The starting design was a helical minibinder of 85 residues, modelled against a C39 family peptidase from Gammaproteobacteria.

Target sequence, which may represent one domain of the protein: ESMQERRYRNVVRQHTDYSCGAAALATILRHAYHLDTDEATVIEGMMGVSDPALVAERGFSLLDIKRYVESLGMRGRGYRIDETRLRTLRVPGLVLMDVRGFRHFVVLTQVRTGIVEVADPILGNRSLALPEFLAAWPSRAVFVV

Starting binder sequence: SEEEARAVERAIKAMRRHAEEALREARRRGSSPEIQARFKEIDDRLLRVLEALRTANPEEVKRLKEEASEYFWELFRVIREAARE

Here is the predicted structure of the unmutated complex.
């Protein structure tokens, strides 16, 4: 297994600047819920519930993601959580990171003492120090399917 | 309204930027001439919609937005096809 294969193991990669939400959701659906899906399938589904004009300007939104998840018969819920609740989270969650103004969806896969594991549709699996993650996560919101 | 037309114009310009980037990436990766031509055609069609928008009445603005939206969704499909090459 190559270094690149390990970095992207269990990560659905995004293929466009505006599809990180779709790729992140596909990671959750494929690897946490074992659905046979990929970025393209999720994008096509979200196209049915999205405004293309808004997608072109800002990418797929959490609202687009929620609508699509509900169309699959699942329930998505957004929670605003603090650090204590973050440490007790036991399911993968979709979070929107903001690094110097670049907003980007990743999958929060695990929280350990001082370390946050994410599946990033661009960069692959990454470990972040907890203070670094908190600084890049101003909303404190997590979306759970 | 004039506000709606401006919002549609902004969106179509964003769609064109995405099509232009897709074409640049296709060229960099050496995608087939057919794939490159499809990206170029999508951008050309979006440009024609943008030009038509200049003189559009409110009903035409809505129709042009829908037309551009179809081209933008086609962009996703071509990107998917390019990835299979």
């Amino acid at each position: 297994e190559s270094m690149q294969e390990r970095r992207y193991r269990n990560v659905v990669r995004q293929h466009t600047d505006y599809s990180c939400g779709a790729a992140a959701l596909a990671t959750i659906l494929r690897h946490a819920y074992h659905l046979d899906t990929d970025e393209a399938t999720v994008i096509e589904g979200m196209m049915g519930v999205s405004d293309p004009a808004l997608v072109a300007e800002r990418g797929f939104s959490l609202l687009d993601i929620k609508r699509y998840v509900e169309s699959l018969g699942m329930r998505g819920r957004g929670y605003r959580i603090d650090e204590t609740r973050l440490r007790t989270l036991r399911v993968p969650g979709l979070v929107l990171m903001d690094v110097r103004g670049f907003r980007h969806f990743v999958v929060l896969t695990q929280v350990r003492t001082g370390i946050v594991e994410v599946a990033d549709p661009i960069l692959g699996n990454r470990s972040l120090a907890l203070p670094e993650f908190l600084a890049a996560w101003p909303s404190r919101a997590v979306f759970v399917v | 309204s004039e506000e709606e037309a401006r919002a549609v114009e902004r969106a179509i310009k964003a769609m064109r930027r995405h099509a232009e980037e897709a074409l640049r990436e296709a060229r960099r990766r050496g995608s087939s001439p057919e794939i490159q031509a499809r990206f170029k055609e999508i951008d050309d069609r979006l440009l024609r919609v943008l030009e038509a928008l200049r003189t559009a009445n409110p009903e035409e603005v809505k129709r042009l937005k829908e037309e551009a939206s179809e081209y933008f969704w086609e962009l996703f499909r071509v990107i998917r096809e390019a990835a299979r090459e």

All statements about binding below rest on a computed assessment of the interface, and neither structures nor outcomes were measured.

The binder lay against the target with its first and third helices. On helix 1, A11, A14, M15 and H18 ran along a patch formed by target P52, A53, A56 and E57, and R10 made a salt bridge with target E57. Further along, E21 sat near the similarly charged target D17. On helix 3, S69, F72 and W73 gathered around target P52, while F76 reached target Y18, I43 and F60. Salt bridges flanked this group, from K65 to target D51 and from R80 to target E44. Each variant was made from, and compared with, the best design so far, here called the parent sequence.

The first swap, E20Q on helix 1, was predicted to be neutral. Neither glutamate nor glutamine kept a contact with the target, so the charge removed had no evident partner there. A salt bridge appeared elsewhere, between binder R80 and target D38, but the parent sequence was retained.

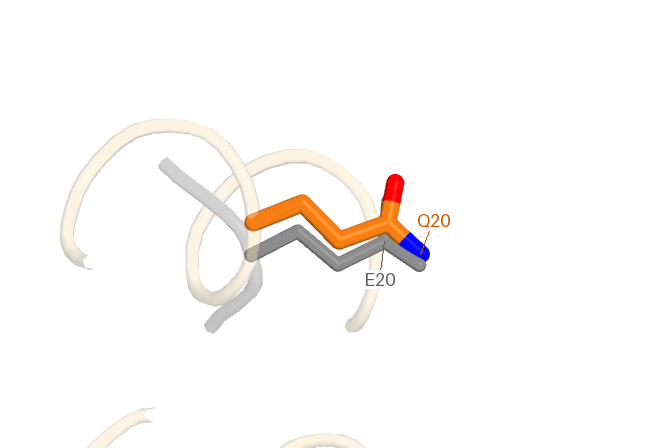
The E20Q swap, with the old side chain in gray and the new in orange; target residues, otherwise blue, are too distant to be drawn. These views use one predicted model apiece and draw its polar contacts as dashes; the text follows the consensus of the predictions, so the two can differ.

With A7Y, near the start of helix 1, predicted affinity decreased sharply. Alanine had only grazed target E57, and the tyrosine variant could not be placed reliably on the target. The edge of the interface may have lacked room for an aromatic ring.

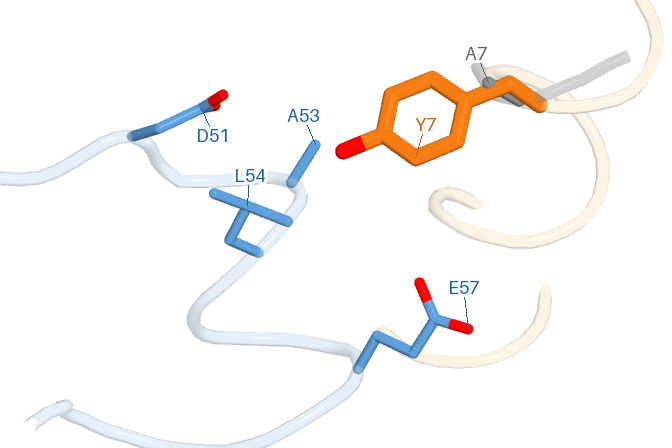
The A7Y swap beside target D51, A53, L54 and E57.

R29A, at the far end of helix 1, scored above the parent sequence and was carried forward. Neither residue engaged the target consistently, so the contacts did not explain the gain. Alanine generally suits helices, and an effect on the binder's own fold was one possibility.

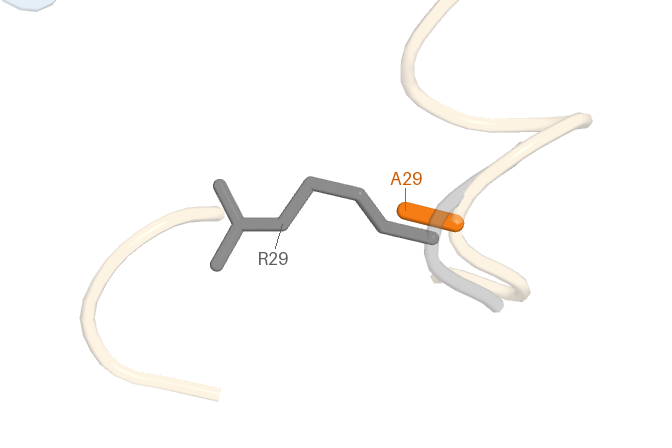
The R29A swap, with no target residue near enough to be drawn.

Combining E21R on helix 1 with I79F on helix 3 left predicted affinity about the same. Arginine turned the like-charge pairing with target D17 into a salt bridge and also rested against that residue. Phenylalanine settled on target T16, where isoleucine had only brushed T16 and Y18, and binder F76 gained contact with target M47. These plausible additions brought no net benefit, and the pair was not kept.

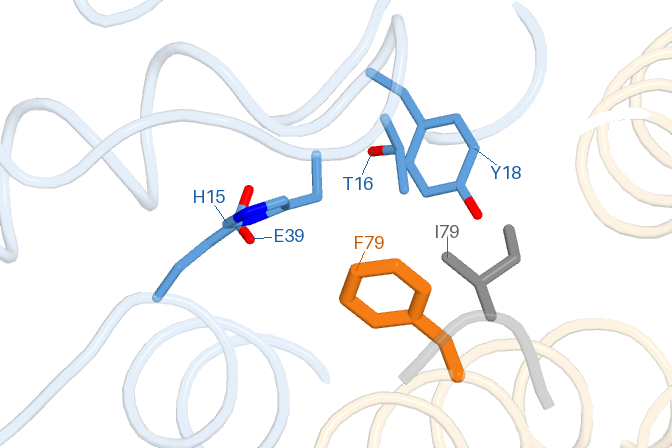
The I79F swap among target H15, T16, Y18 and E39.

The A83N variant was expected to be a weaker binder. Alanine, near the end of helix 3, had made no lasting contact, whereas asparagine reached target H15. That contact may have been too little to offset the cost of partly burying a polar amide, or asparagine's poor fit to a helix.

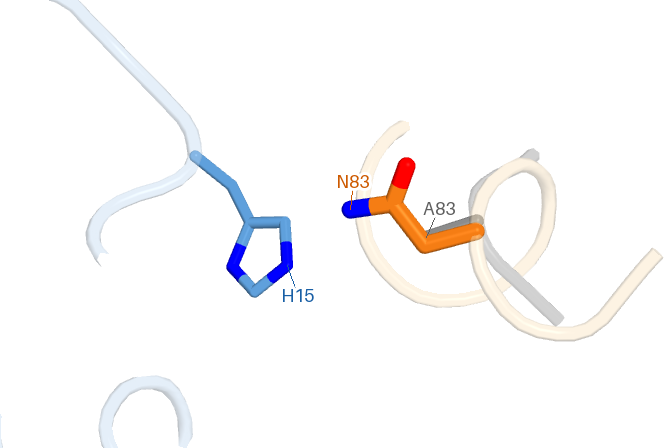
The A83N swap next to target H15.

F76V, on helix 3, scored far above the parent sequence. Before this swap, the phenylalanine ring had come to lie against target A40 and I43; valine instead met target Y18 and M47. The smaller side chain remained hydrophobic and may have let the helix sit more comfortably on the surface. The parent sequence now carried R29A and F76V.

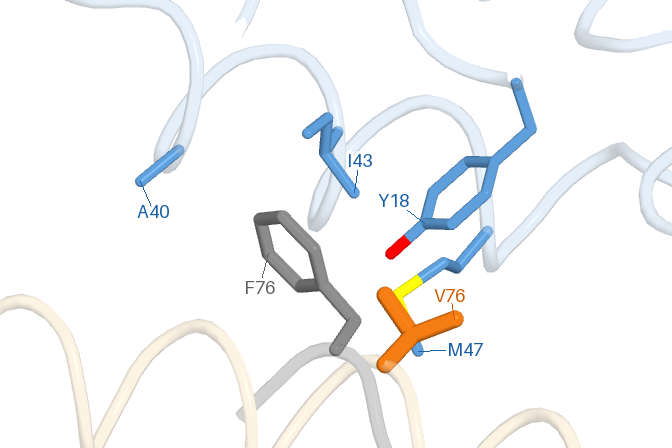
The F76V swap with target Y18, A40, I43 and M47.

One helical turn further on, I79L was predicted to be deleterious. Isoleucine had rested on target T16, but leucine only skimmed target T16 and Y18. Since the two side chains are isomers, the result suggested that shape mattered, with isoleucine's branch close to the backbone better placed to meet the target.

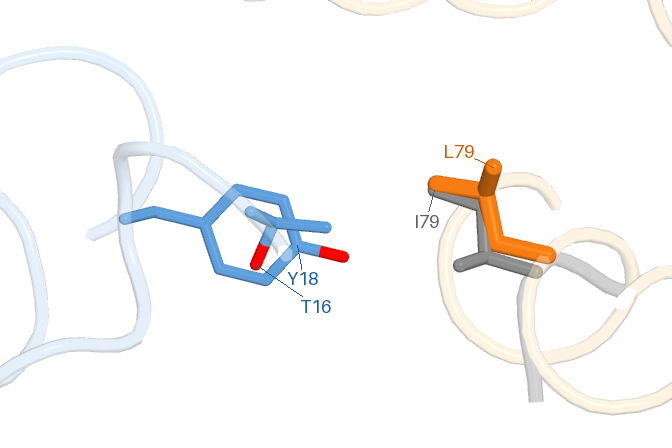
The I79L swap facing target T16 and Y18.

Predicted affinity decreased steeply with H18W on helix 1. Histidine had fitted against target Y18 and A56 and formed a hydrogen bond to the backbone of the latter. No dependable complex emerged with tryptophan, whose larger ring system probably could not occupy the same space while preserving that bond.

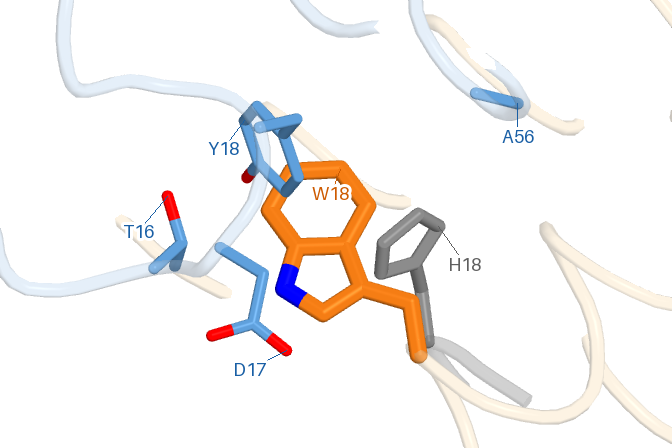
The H18W variant overlaid on the parent pose, with target T16, D17, Y18 and A56.

The variant carrying A11E on helix 1 and R77I on helix 3 scored far below the parent sequence. A11 had lain against target A53, and R77 against target M47, but the variant's placement was too uncertain to assign new contacts. Glutamate may have brought unwelcome bulk and negative charge near target E57, while isoleucine lacked arginine's reach. The two effects could not be separated.

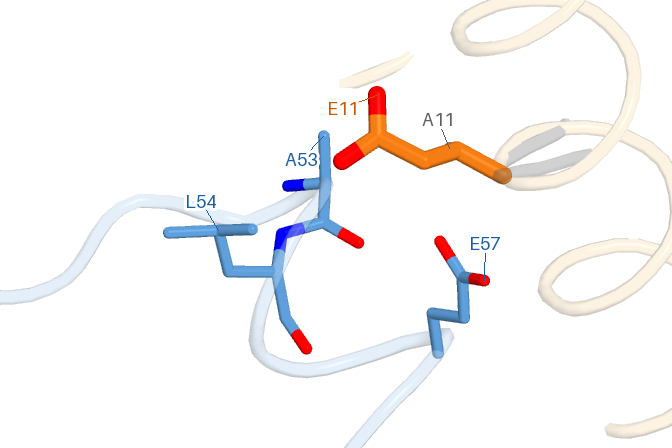
The A11E swap overlaid on the parent pose, near target A53, L54 and E57.

M15Q on helix 1, together with R77Q, was predicted to be strongly deleterious. Methionine had covered target A53 and A56, and arginine had leaned on target M47. With both replaced, no convincing arrangement was found. A polar amide would be a poor match for two alanine methyl groups, although the change at binder position 77 could also have been responsible.

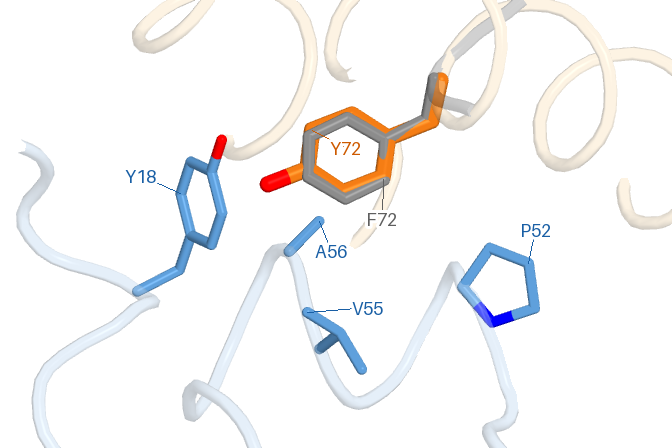
The F72Y swap with target Y18, P52, V55 and A56.

That view belongs to a variant tested just before the glutamine pair: A11S with F72Y, which was expected to be a much weaker binder. Serine stayed against target A53 and added hydrogen bonds to its backbone and to target E57. Tyrosine kept target P52, V55 and A56 but lost target Y18, while binder I79 lost target T16. The added hydroxyl groups may have disturbed a close nonpolar fit, though neither swap could be blamed alone.

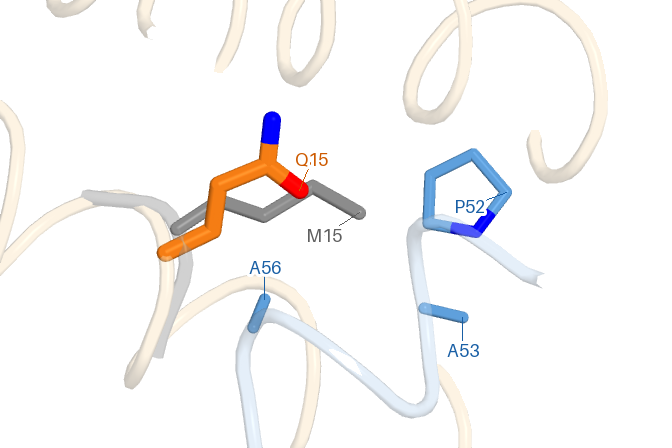
The M15Q swap overlaid on the parent pose, near target P52, A53 and A56.

Pairing A11R with S69Y, on helix 3, greatly decreased predicted affinity. The original small residues had touched neighbouring parts of the target, alanine at A53 and serine at P52, and the variant had no well-defined position. Either large replacement might have held the helices away from this patch.

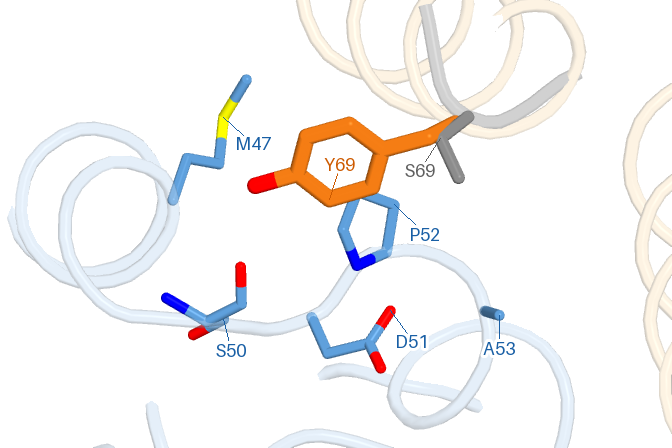
The S69Y swap overlaid on the parent pose, with target M47, S50, D51, P52 and A53.

At the same positions, A11P with S69F scored far below the parent sequence. The complex was again too uncertain to show whether contacts with target A53 and P52 survived. Proline lacks the backbone hydrogen needed for regular helical bonding and may have distorted helix 1, while phenylalanine may have crowded target P52.

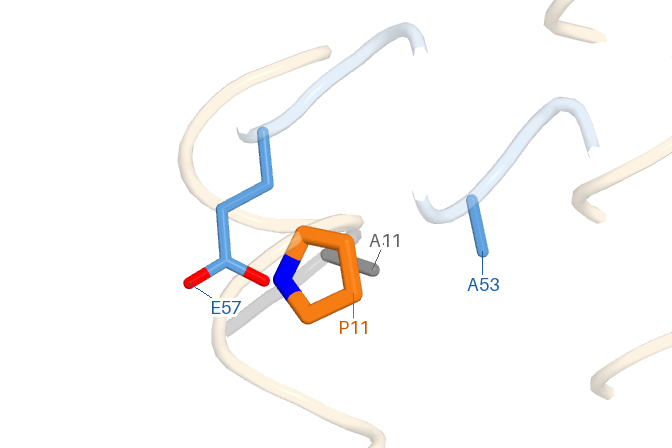
The A11P swap overlaid on the parent pose, beside target A53 and E57.

A14V, on helix 1, was predicted to be highly deleterious. Valine touched target A56 and E57 just as alanine had, but binder H18 lost its contact with target Y18, and binder A11 gained one with target E57. Two extra methyl groups were apparently enough to disturb the seating of the helix.

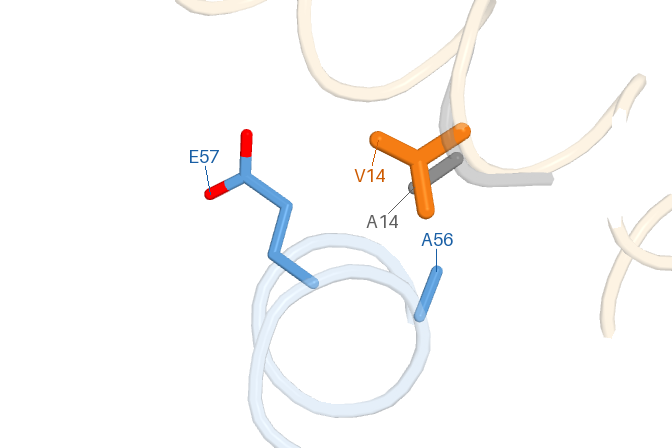
The A14V swap against target A56 and E57.

The F72A variant was expected to be a far weaker binder. From helix 3, phenylalanine had spanned target Y18, P52, V55 and A56, and without its ring the binder could not be positioned with confidence. Alanine presumably left this central hydrophobic surface unfilled, in contrast to position 76, where a smaller residue had been favored.

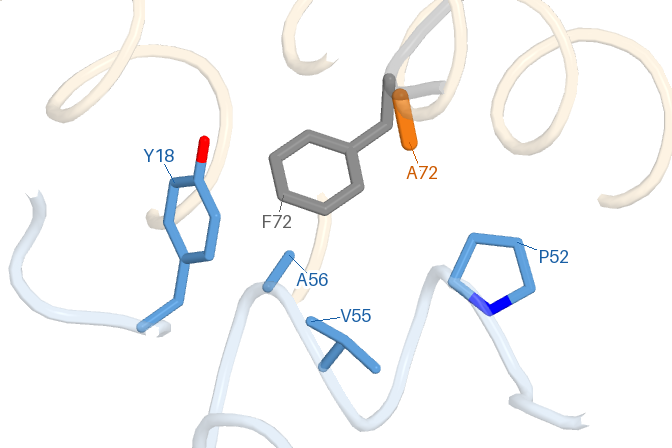
The F72A variant overlaid on the parent pose, with target Y18, P52, V55 and A56.

On its own, A11Q caused a large decrease in predicted affinity. The binder adopted a different pose, in which glutamine touched target G48 and hydrogen bonded to the backbone of target E44, away from alanine's former partner, target A53. This suggested that the original arrangement had little room for a longer side chain at position 11.

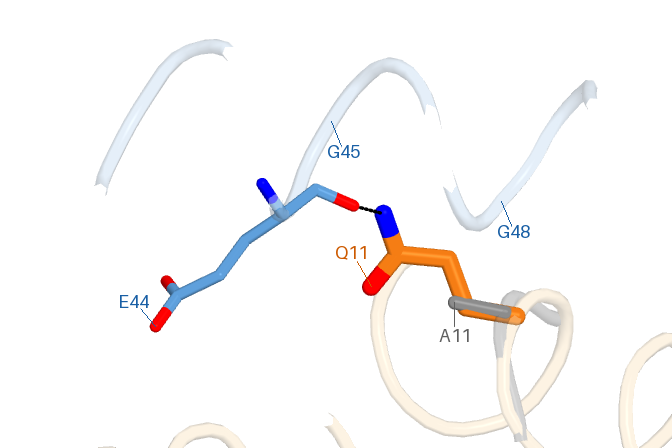
The A11Q swap with the parent binder overlaid on the new pose, near target E44, G45 and G48.

The charge reversal R10E, on helix 1, scored far below the parent sequence. The salt bridge to target E57 disappeared, and glutamate found no stable partner. The pose also shifted, separating binder V76 from target M47 and binder E21 from target D17. Replacing attraction to target E57 with repulsion was a likely cause.

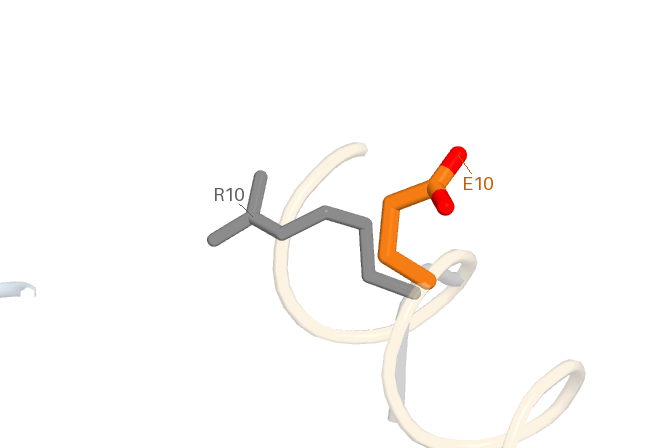
The R10E swap with the parent binder overlaid on the new pose and no target residue close enough to be drawn.

Predicted affinity increased when E21R was combined with A83L, and both swaps entered the parent sequence. Arginine replaced the like-charge pairing at target D17 with a salt bridge, and leucine reached target H15, which alanine had not, although binder F72 lost contact with target Y18. Leucine may have suited this site better than asparagine because it is nonpolar and favors helices. Neither swap was tested alone, and E21R had been neutral alongside I79F, so the credit belonged to the pair.

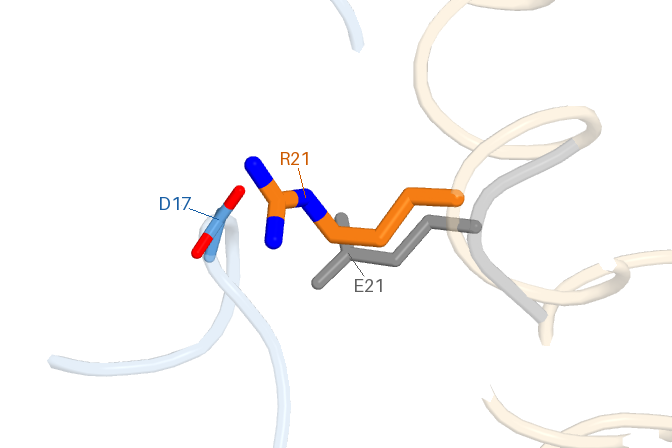
The E21R swap opposite target D17.

R10Y with F72Y was predicted to be strongly deleterious. Tyrosine at position 10 still touched target E57 but could not form the salt bridge. At position 72, it retained target P52, V55 and A56, while binder I79 lost target Y18. The missing positive charge offered an explanation consistent with R10E, but F72Y, never tested alone, may also have contributed.

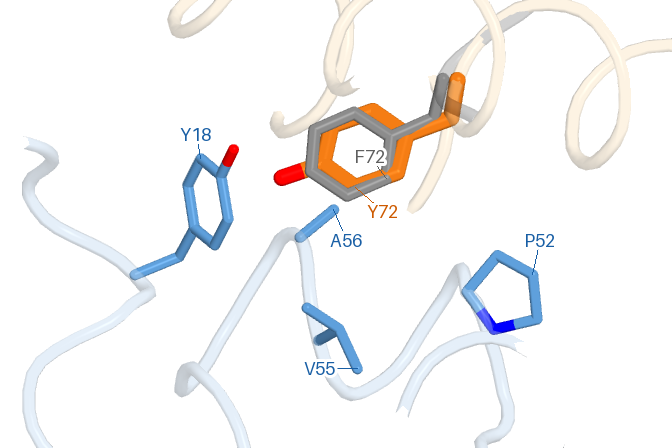
The F72Y swap amid target Y18, P52, V55 and A56.

The best design overall carried E21R, R29A, F76V and A83L. It scored far above the starting design, and its interface was predicted with confidence.

Final binder sequence: SEEEARAVERAIKAMRRHAERALREARRAGSSPEIQARFKEIDDRLLRVLEALRTANPEEVKRLKEEASEYFWELVRVIREALRE

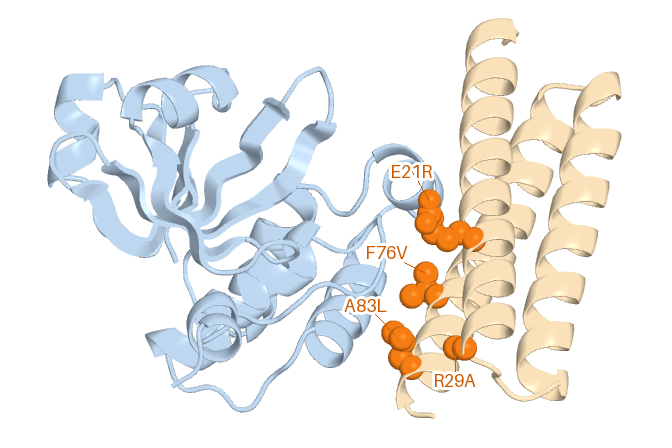
The final complex, with the target in pale blue, the binder in pale orange and side chains that differ from the start as orange spheres.

Taken together, the predictions favored a close fit around target P52, A53, V55 and A56. On binder helix 1, this meant alanines at positions 7, 11 and 14, and a histidine at 18 able to hydrogen bond to the target backbone. On helix 3, it meant phenylalanine at 72, the compact valine at 76, and isoleucine over leucine at 79. Binder M15, S69, W73 and R77 completed this surface, although their individual contributions were not isolated.

Around that core, the favored design set positive side chains against the target's acids: R10 against target E57, R21 against target D17, K65 against target D51, and R77 and R80 against target E44. The evidence was clearest for R10, while R21 was favored in combination with a leucine at 83 that reached target H15. The predictions argued against enlarging the close-fitting residues of helix 1, removing the ring at 72, reversing the charge at 10, or accepting a new contact at the expense of the existing fit.